Designing a minibinder against a DUF5675 domain protein

The target, a DUF5675 domain-containing protein from the Parcubacteria group: MAIQLFITNQKSGWTRLWSLQNHKGKVKKTFSYRMFILNESGSVREFEVSRDALVPTFIKRKQSKYGIDGEAPPNKIQKPYNARIRTDGKKGFRLELYESGVGKKNNKNVILGTGKVLRKHIQIHIGPGCSEGCFLLTGWTKGREKFKRAIKQMIVQDKSRGIKKAEEFIVRVEKR

The starting binder, a 64-residue minibinder: MSPEARRVLRRLRRRKDRLIREYARASPADRPRVLRQIMRTIAQMNWVRDGGDLAEIDQVPPSQ

Modelled complex:
């Protein structure tokens, strides 16, 4: 069984979120939401993420490049996302979402967004911070390192049990 | 959303939270069953959020 991540609609507190394109760098106070992580070996971990509910450009969602279409479609719980580990760049350790059979063959950074627009670089990564559709962890560097340790520990646990999908990820997003 | 749908969602959320705790304590033999129950509970929550008929909620299959 792949590692399961559940991004819930269950609020856990407040965090910060901003967009360089929609907010011109303005910081927005937003909710944080519970995220649960399970592996086949039976470990369960909890984190908080912001969900980019995005700011429609104040006109209409369909006219906003990053409105409701900014975040990963939150109704993917019946067709979950795949994810892969990324470690490159300033964000460091993160999970990048992709959708099997969408875009080019073996493209692991693309999902199908609302309006059938392909989206790149939708990730679970360090936060608070700038986002145009990502799920931002809380706690800055400490939060990212806690997430990294949890994921690595869960992989090691499943590998030690001979689980074939120990390094595979499924991300399920509850509808808001 | 109707007040009834909100009440059903709160009940399903509590059930999901209970099932996640059960998964942590479950034997290896029970974990696949508990996971299917979590996935079904989440699919029922999405059914309610999508405006699905509450009378049909018990017929909602598990999510994939």
């Amino acid at each position: 069984m792949a590692i399961q991540l559940f991004i819930t609609n269950q609020k856990s507190g407040w965090t910060r979120l901003w967009s360089l394109q929609n907010h011109k760098g303005k910081v927005k106070k937003t909710f944080s939401y519970r995220m649960f992580i399970l592996n086949e070996s039976g470990s369960v971990r909890e984190f908080e993420v912001s969900r980019d509910a995005l700011v429609p450009t104040f006109i209409k969602r369909k006219q906003s490049k990053y409105g409701i279409d900014g975040e990963a479609p939150p109704n993917k719980i019946q067709k979950p996302y795949n994810a892969r580990i990324r470690t490159d760049g300033k964000k460091g350790f993160r999970l990048e979402l992709y959708e099997s059979g969408v875009g080019k063959k073996n493209n692991k950074n693309v999902i199908l967004g609302t309006g059938k627009v392909l989206r790149k670089h939708i990730q679970i990564h360090i936060g608070p911070g700038c986002s145009e559709g990502c799920f931002l962890l809380t706690g800055w560097t400490k939060g990212r390192e806690k997430f990294k340790r949890a994921i690595k520990q869960m992989i090691v646990q499943d590998k030690s049990r001979g689980i074939k999908k120990a390094e595979e990820f499924i991300v399920r997003v509850e509808k808001r | 959303m109707s007040p009834e749908a909100r009440r059903v969602l709160r009940r399903l959320r509590r059930r999901k939270d209970r099932l996640i705790r059960e998964y942590a304590r479950a034997s290896p033999a029970d974990r696949p069953r508990v996971l299917r129950q979590i996935m079904r509970t989440i699919a029922q929550m999405n059914w309610v959020r999508d405006g699905g008929d509450l009378a049909e909620i018990d017929q909602v299959p598990p999510s994939q």

The binder lays two helices across target strands bearing F6, R34, F36, L38, V44 and R172, beside a charged loop bearing E174 and K175. All structures and outcomes here come from computer prediction, not measurement. Mutations are always in the binder, and each design is made from and compared with the best so far, called the parent sequence.

What does I38V + R49I + Q64L do? Binder I38 rests on target F6, R49 pairs with target E174 and hydrogen-bonds to the K175 backbone, and the backbone of Q64 bonds to target R172.

Result: Predicted binding is weaker, and the binder has no reliable placement. Isoleucine cannot make arginine's polar bonds, which may be the cost.

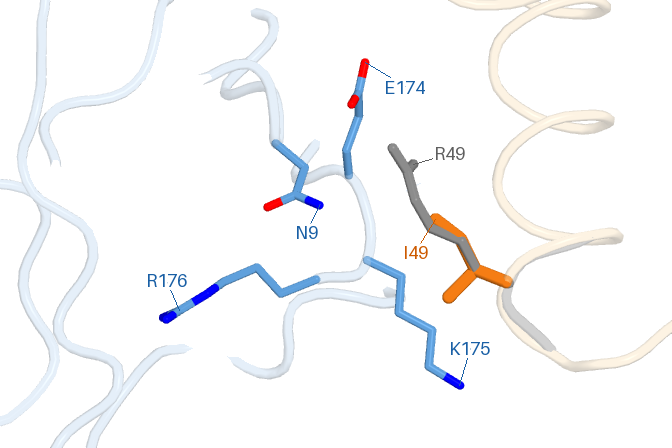
R49I overlaid near target E174 and K175, with old side chains gray, new ones orange and target residues blue. The close-ups each come from a single predicted structure, whose polar contacts are dashed; a bond that most other predictions lack is treated as absent in the text.

How about R13F + A24L + R49Q? Binder R13 lies against target Q10, A24 against target V44, and R49 forms the salt bridge to target E174.

Result: Again predicted binding is weaker, with no dependable pose. Lost positive charge or crowding at position 24 could be responsible.

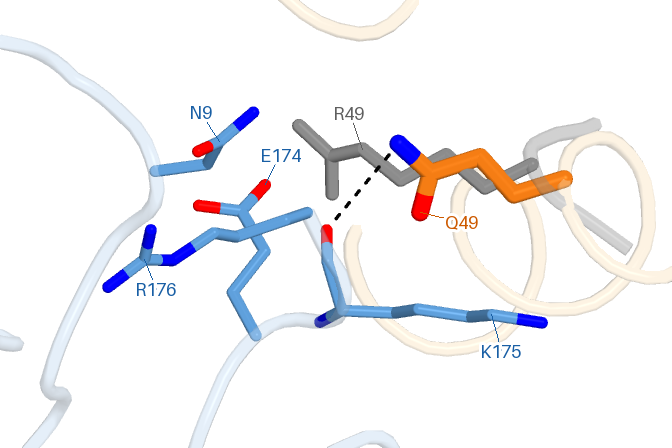
R49Q beside target N9, E174, K175 and R176.

What follows from I42Q + N46Y? In the second helix, I42 touches target F6 and I77, while N46 touches I77 and bonds to the target's K175 backbone.

Result: Predicted binding weakens, and the complex is uncertain. A polar amide probably suits the greasy F6 surface poorly, and tyrosine may be too long to replace asparagine.

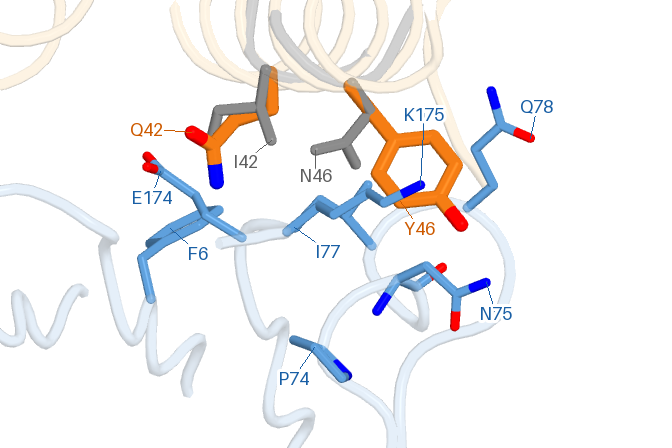
I42Q + N46Y overlaid near target F6, I77 and K175.

Now consider I20V + S63Y + Q64K. I20 sits on target F36; in the binder's tail, S63 grazes target I77, Q78 and R172, and Q64 bonds to R172 through its backbone. What happens?

Result: This design has weaker predicted binding and no trustworthy pose. Valine may cover F36 less well, or lysine may be repelled by R172.

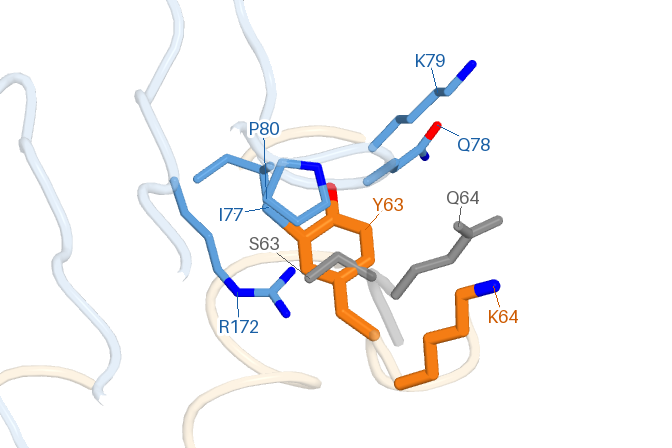
S63Y + Q64K near target I77, Q78 and R172.

What about Y23F + L35F + I42F? Binder Y23 contacts target L38 and G42 and bonds to the N39 backbone, L35 touches target M1, and I42 touches target F6 and I77.

Result: Predicted binding is much stronger, and this becomes the parent sequence. F23 gives up its hydrogen bond but adds target M1, F35 spans target M1, Q4 and F6, and F42 lies on target F6, R172, V173 and E174. Binder N46 gains a bond to the target's V173 backbone, though K16 loses a salt bridge to target E174. Broad rings probably cover these strands more fully, but their individual shares are unknown.

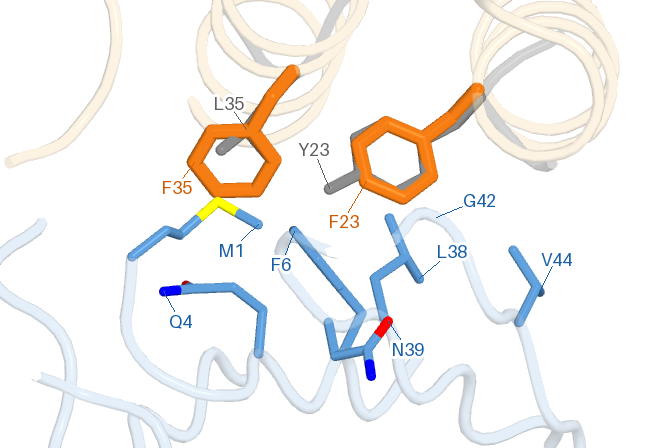
Y23F + L35F against target M1, Q4, F6 and L38.

From there, what does F42L + D50Q do? F42 covers target F6 and R172 through E174, and D50 forms a salt bridge with target K175.

Result: Predicted binding becomes much weaker, with no settled pose. Leucine offers less surface and glutamine has no charge, so either could matter.

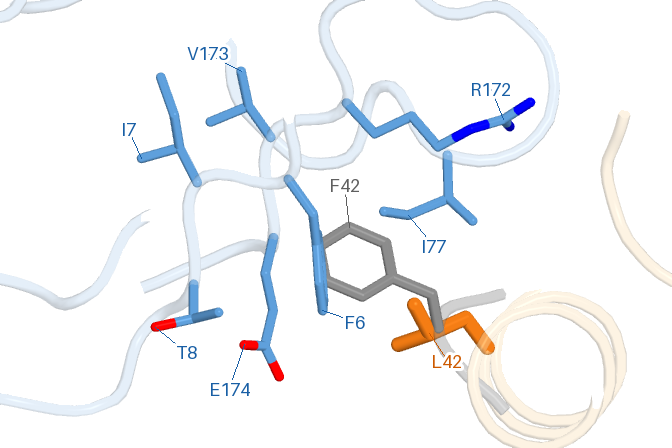
F42L near target F6, R172, V173 and E174.

And K16R + R31Y + M39A? Binder K16 sits near the like-charged target R34, R31 bonds to the target's S41 backbone, and M39 leans on target R172.

Result: Much weaker binding is predicted, and the placement is unreliable. Arginine keeps the possible repulsion at 16, while the other mutations may sacrifice a hydrogen bond and packing.

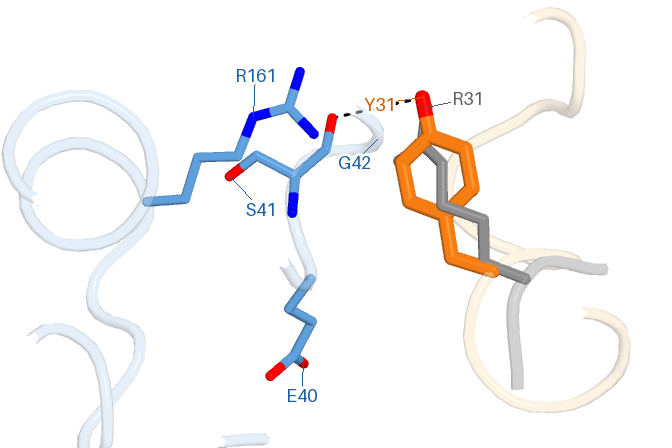
R31Y beside target E40, S41, G42 and R161.

Where does I20K + F23Q + F42W lead? I20 covers target F36, F23 covers target M1, L38 and G42, and F42 lies between target F6 and E174.

Result: Predicted binding is far weaker, and the binder docks differently. K20 now bonds to target N9 and E174, Q23 moves to target Q10 and F36, and W42 touches target I77. The new polar bonds apparently cannot repay the lost hydrophobic fit.

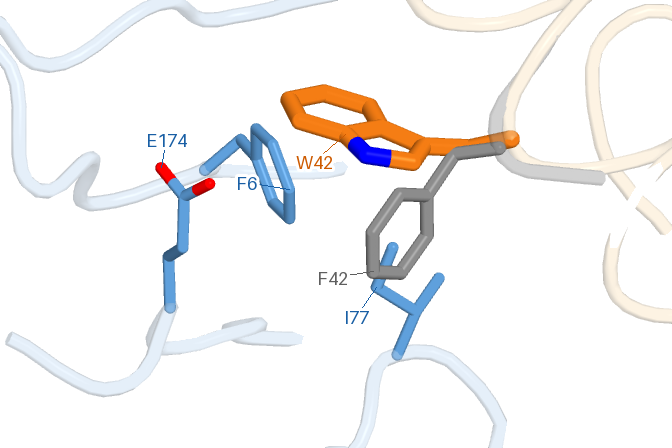
F42W overlaid near target F6, I77 and E174.

What comes of I38Y + A43W? Binder I38 contacts target F6, and the backbone of A43 bonds to target Q78.

Result: The prediction is much weaker binding, without a credible pose. Both side chains grow considerably, so crowding is plausible.

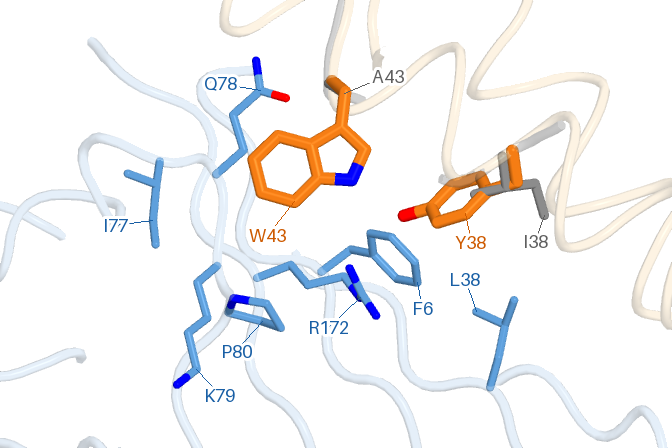
I38Y + A43W overlaid near target F6, L38 and Q78.

How does F42L + N46L fare? F42 lies on target F6 and its neighbors, and N46 bonds to the target backbone at V173 and K175.

Result: Predicted binding is much weaker, and no firm pose emerges. Leucine at 46 cannot make those bonds. F42L has now appeared in two losing designs, which makes it suspect, though it is never tested alone.

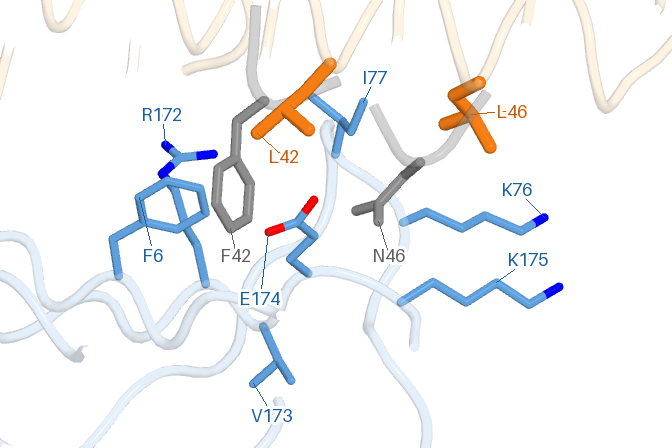
F42L + N46L near target F6, V173 and K175.

What of W47Y + R49H? Binder W47 just brushes target Q78. R49 touches target N9, K175 and R176, pairs with E174 and bonds to the K175 backbone.

Result: Predicted binding is stronger, so both mutations enter the parent sequence. Y47 has no consistent target contact, while H49 packs against and hydrogen-bonds to target E174 and K175. A compact polar ring may suit this loop, although Y47 could contribute indirectly.

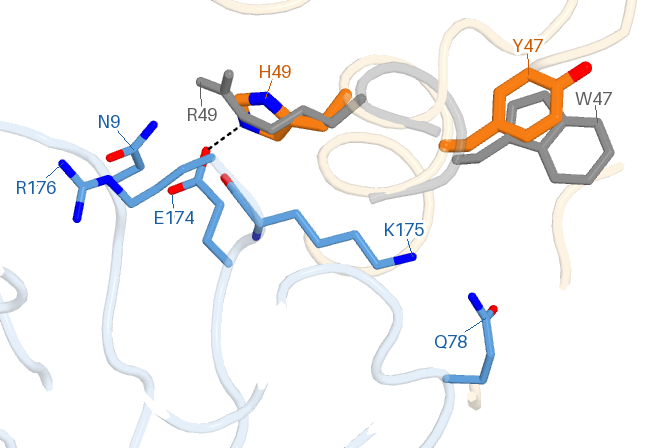
W47Y + R49H near target Q78, E174 and K175.

Next, what does L9K + F23I + I38M do? Binder L9 hardly reaches target E174, F23 covers target M1, L38, G42 and V44, and I38 meets target F6.

Result: Predicted binding is much weaker, and the pose shifts. K9 grazes target K175 and M38 stays on target F6, but I23 keeps only target L38 and V44. Binder F35 leaves target Q4 and F6, and H49 loses its bond to target E174. Perhaps the ring at 23 helps seat both helices.

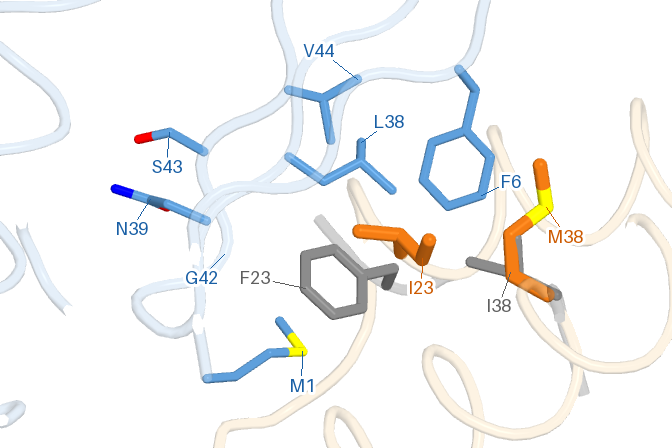
F23I + I38M against target M1, F6, L38 and V44.

What happens with I20Q + A24L? Binder I20 touches target F36 and V44, and A24 also touches V44.

Result: Far weaker binding is predicted, with the pose in doubt. Glutamine is probably too polar for this patch, and leucine, present in an earlier losing design too, may not fit at 24.

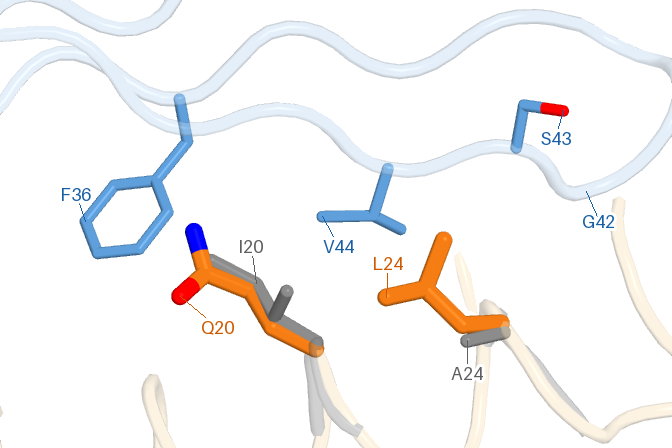
I20Q + A24L overlaid near target F36 and V44.

And I20L + F23T + Q64H? I20 and F23 share target V44, I20 also covering target F36 and F23 target M1, L38 and G42. Binder Q64 skims target Q78 and P80.

Result: Predicted binding comes out weaker. L20 loses target V44, T23 loses target M1, and H64 stays peripheral. Binder F35 trades target Q4 and F6 for E40, as it also left them with F23I, suggesting that the rings at 23 and 35 work together.

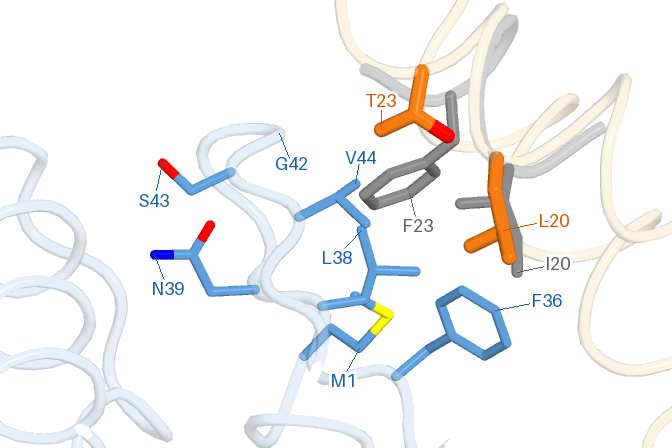
I20L + F23T against target M1, F36, L38 and V44.

What does D17N + F42Y + Q64N bring? Binder D17 pairs with target R34, F42 covers target F6 and R172 through E174, and Q64 lightly touches target Q78 and P80.

Result: Predicted binding is much weaker, despite new hydrogen bonds from Y42 to target E174 and from the N64 backbone to target R172. N17 loses the salt bridge, Y42 leaves target R172 and V173 for I77, and binder N46 loses its bond to V173. The missing charge, a ring displaced by its hydroxyl, or both may explain it.

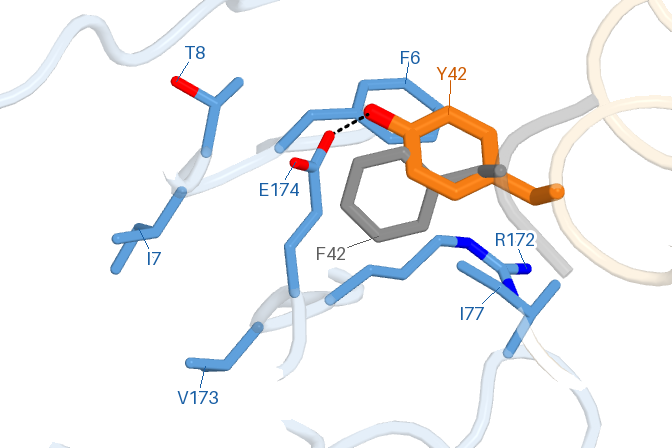
F42Y near target F6, I77, V173 and E174.

How about K16E + F42M? Binder K16 bonds to target Q10 near the positive R34, and F42 spans target F6, R172, V173 and E174.

Result: Here too predicted binding is much weaker. E16 keeps target Q10 but now faces the negative E174, exchanging one possible repulsion for another. M42 retains only target F6 and E174, and bonds from binder N46 to target V173 and H49 to target E174 disappear. Methionine may brace this region less well than a ring.

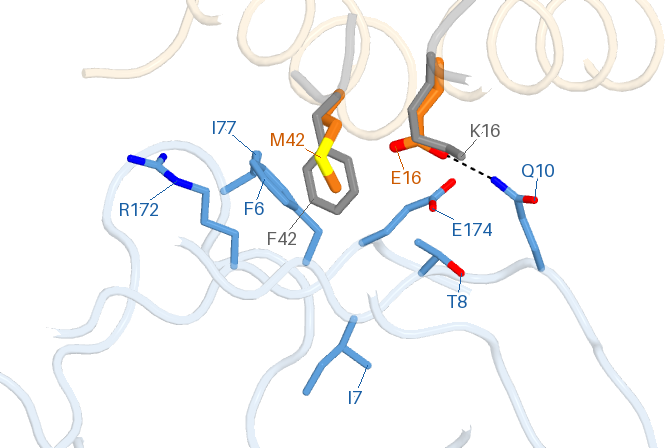
K16E + F42M near target F6, Q10 and E174.

What follows from D17I + F35Y? D17 makes the salt bridge to target R34, and F35 rests on target M1, Q4 and F6.

Result: Predicted binding turns much weaker. I17 packs on target Q10 and F36, while Y35 bonds to target Q4 but leaves F6. Binder K16 replaces R13 as the partner of target E174. Both designs lacking D17 lose heavily, hinting that its charge matters, though each also adds a hydroxyl to a ring.

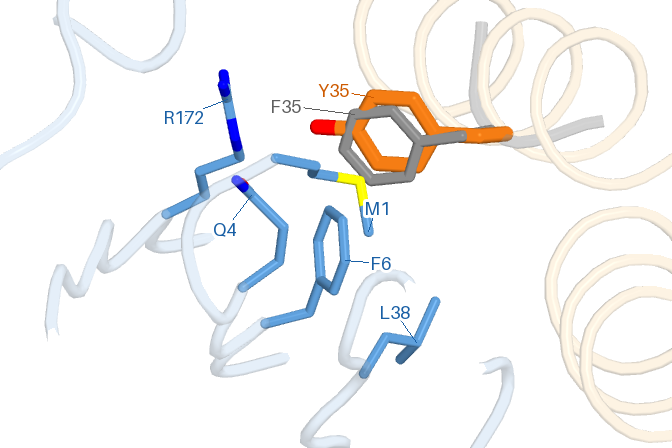
F35Y against target M1, Q4 and F6.

What does I38V + Q64L do? Binder I38 sits on target F6, and Q64 only grazes target Q78 and P80.

Result: Predicted binding is about unchanged, and the parent sequence stays. V38 still meets target F6, L64 brushes target P80 and R172, and the backbone of binder S63 bonds to R172. This tolerance points toward R49I as the problem in the first design, although that had a different parent.

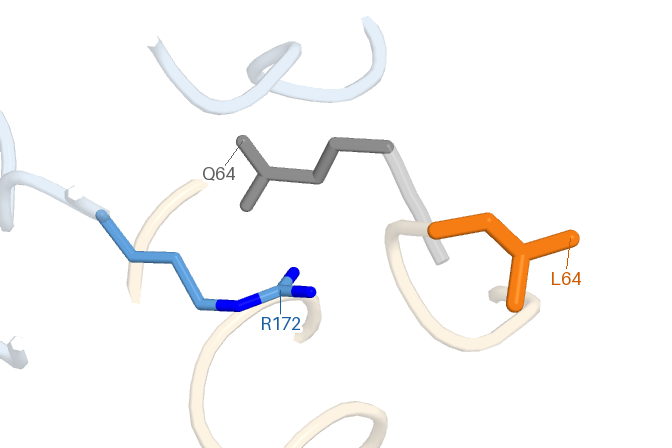
Q64L overlaid beside target R172.

The best design overall carries Y23F + L35F + I42F + W47Y + R49H, with much stronger predicted binding than the start and a confidently modelled interface.

Its sequence: MSPEARRVLRRLRRRKDRLIREFARASPADRPRVFRQIMRTFAQMNYVHDGGDLAEIDQVPPSQ

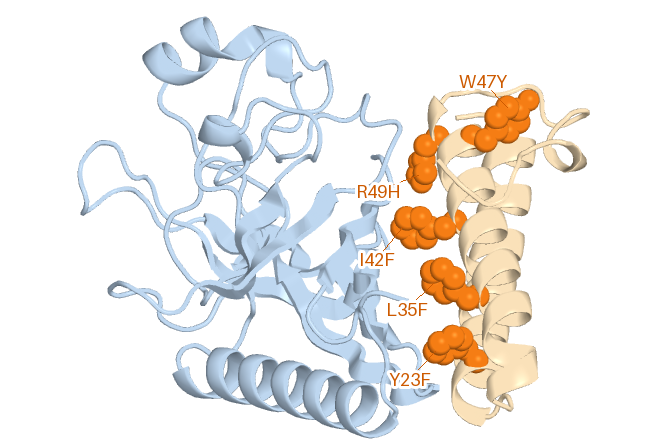
The final complex, with the target pale blue, the binder pale orange and side chains that differ from the start as orange spheres.

So what does this target want? The predictions favor a hydrophobic center, with phenylalanine at binder positions 23, 35 and 42 covering target M1, F6, L38 and V173. Beside these they favor I20 and a small A24 over target F36 and V44, and isoleucine or valine at 38.

Around that center they favor matched polar partners: binder D17 for target R34, D50 for target K175, and R31, N46 and H49 for the target's backbone, with H49 also reaching E174. The tail end looks more tolerant.

They disfavor shrinking the three rings or making them polar, putting polar residues at 20, adding bulk at 24, 38 or 43, and removing the acids at 17 and 50. Since mutations always come in groups, these preferences are inferred from patterns, the most consistent being that every design replacing F42 has much weaker predicted binding.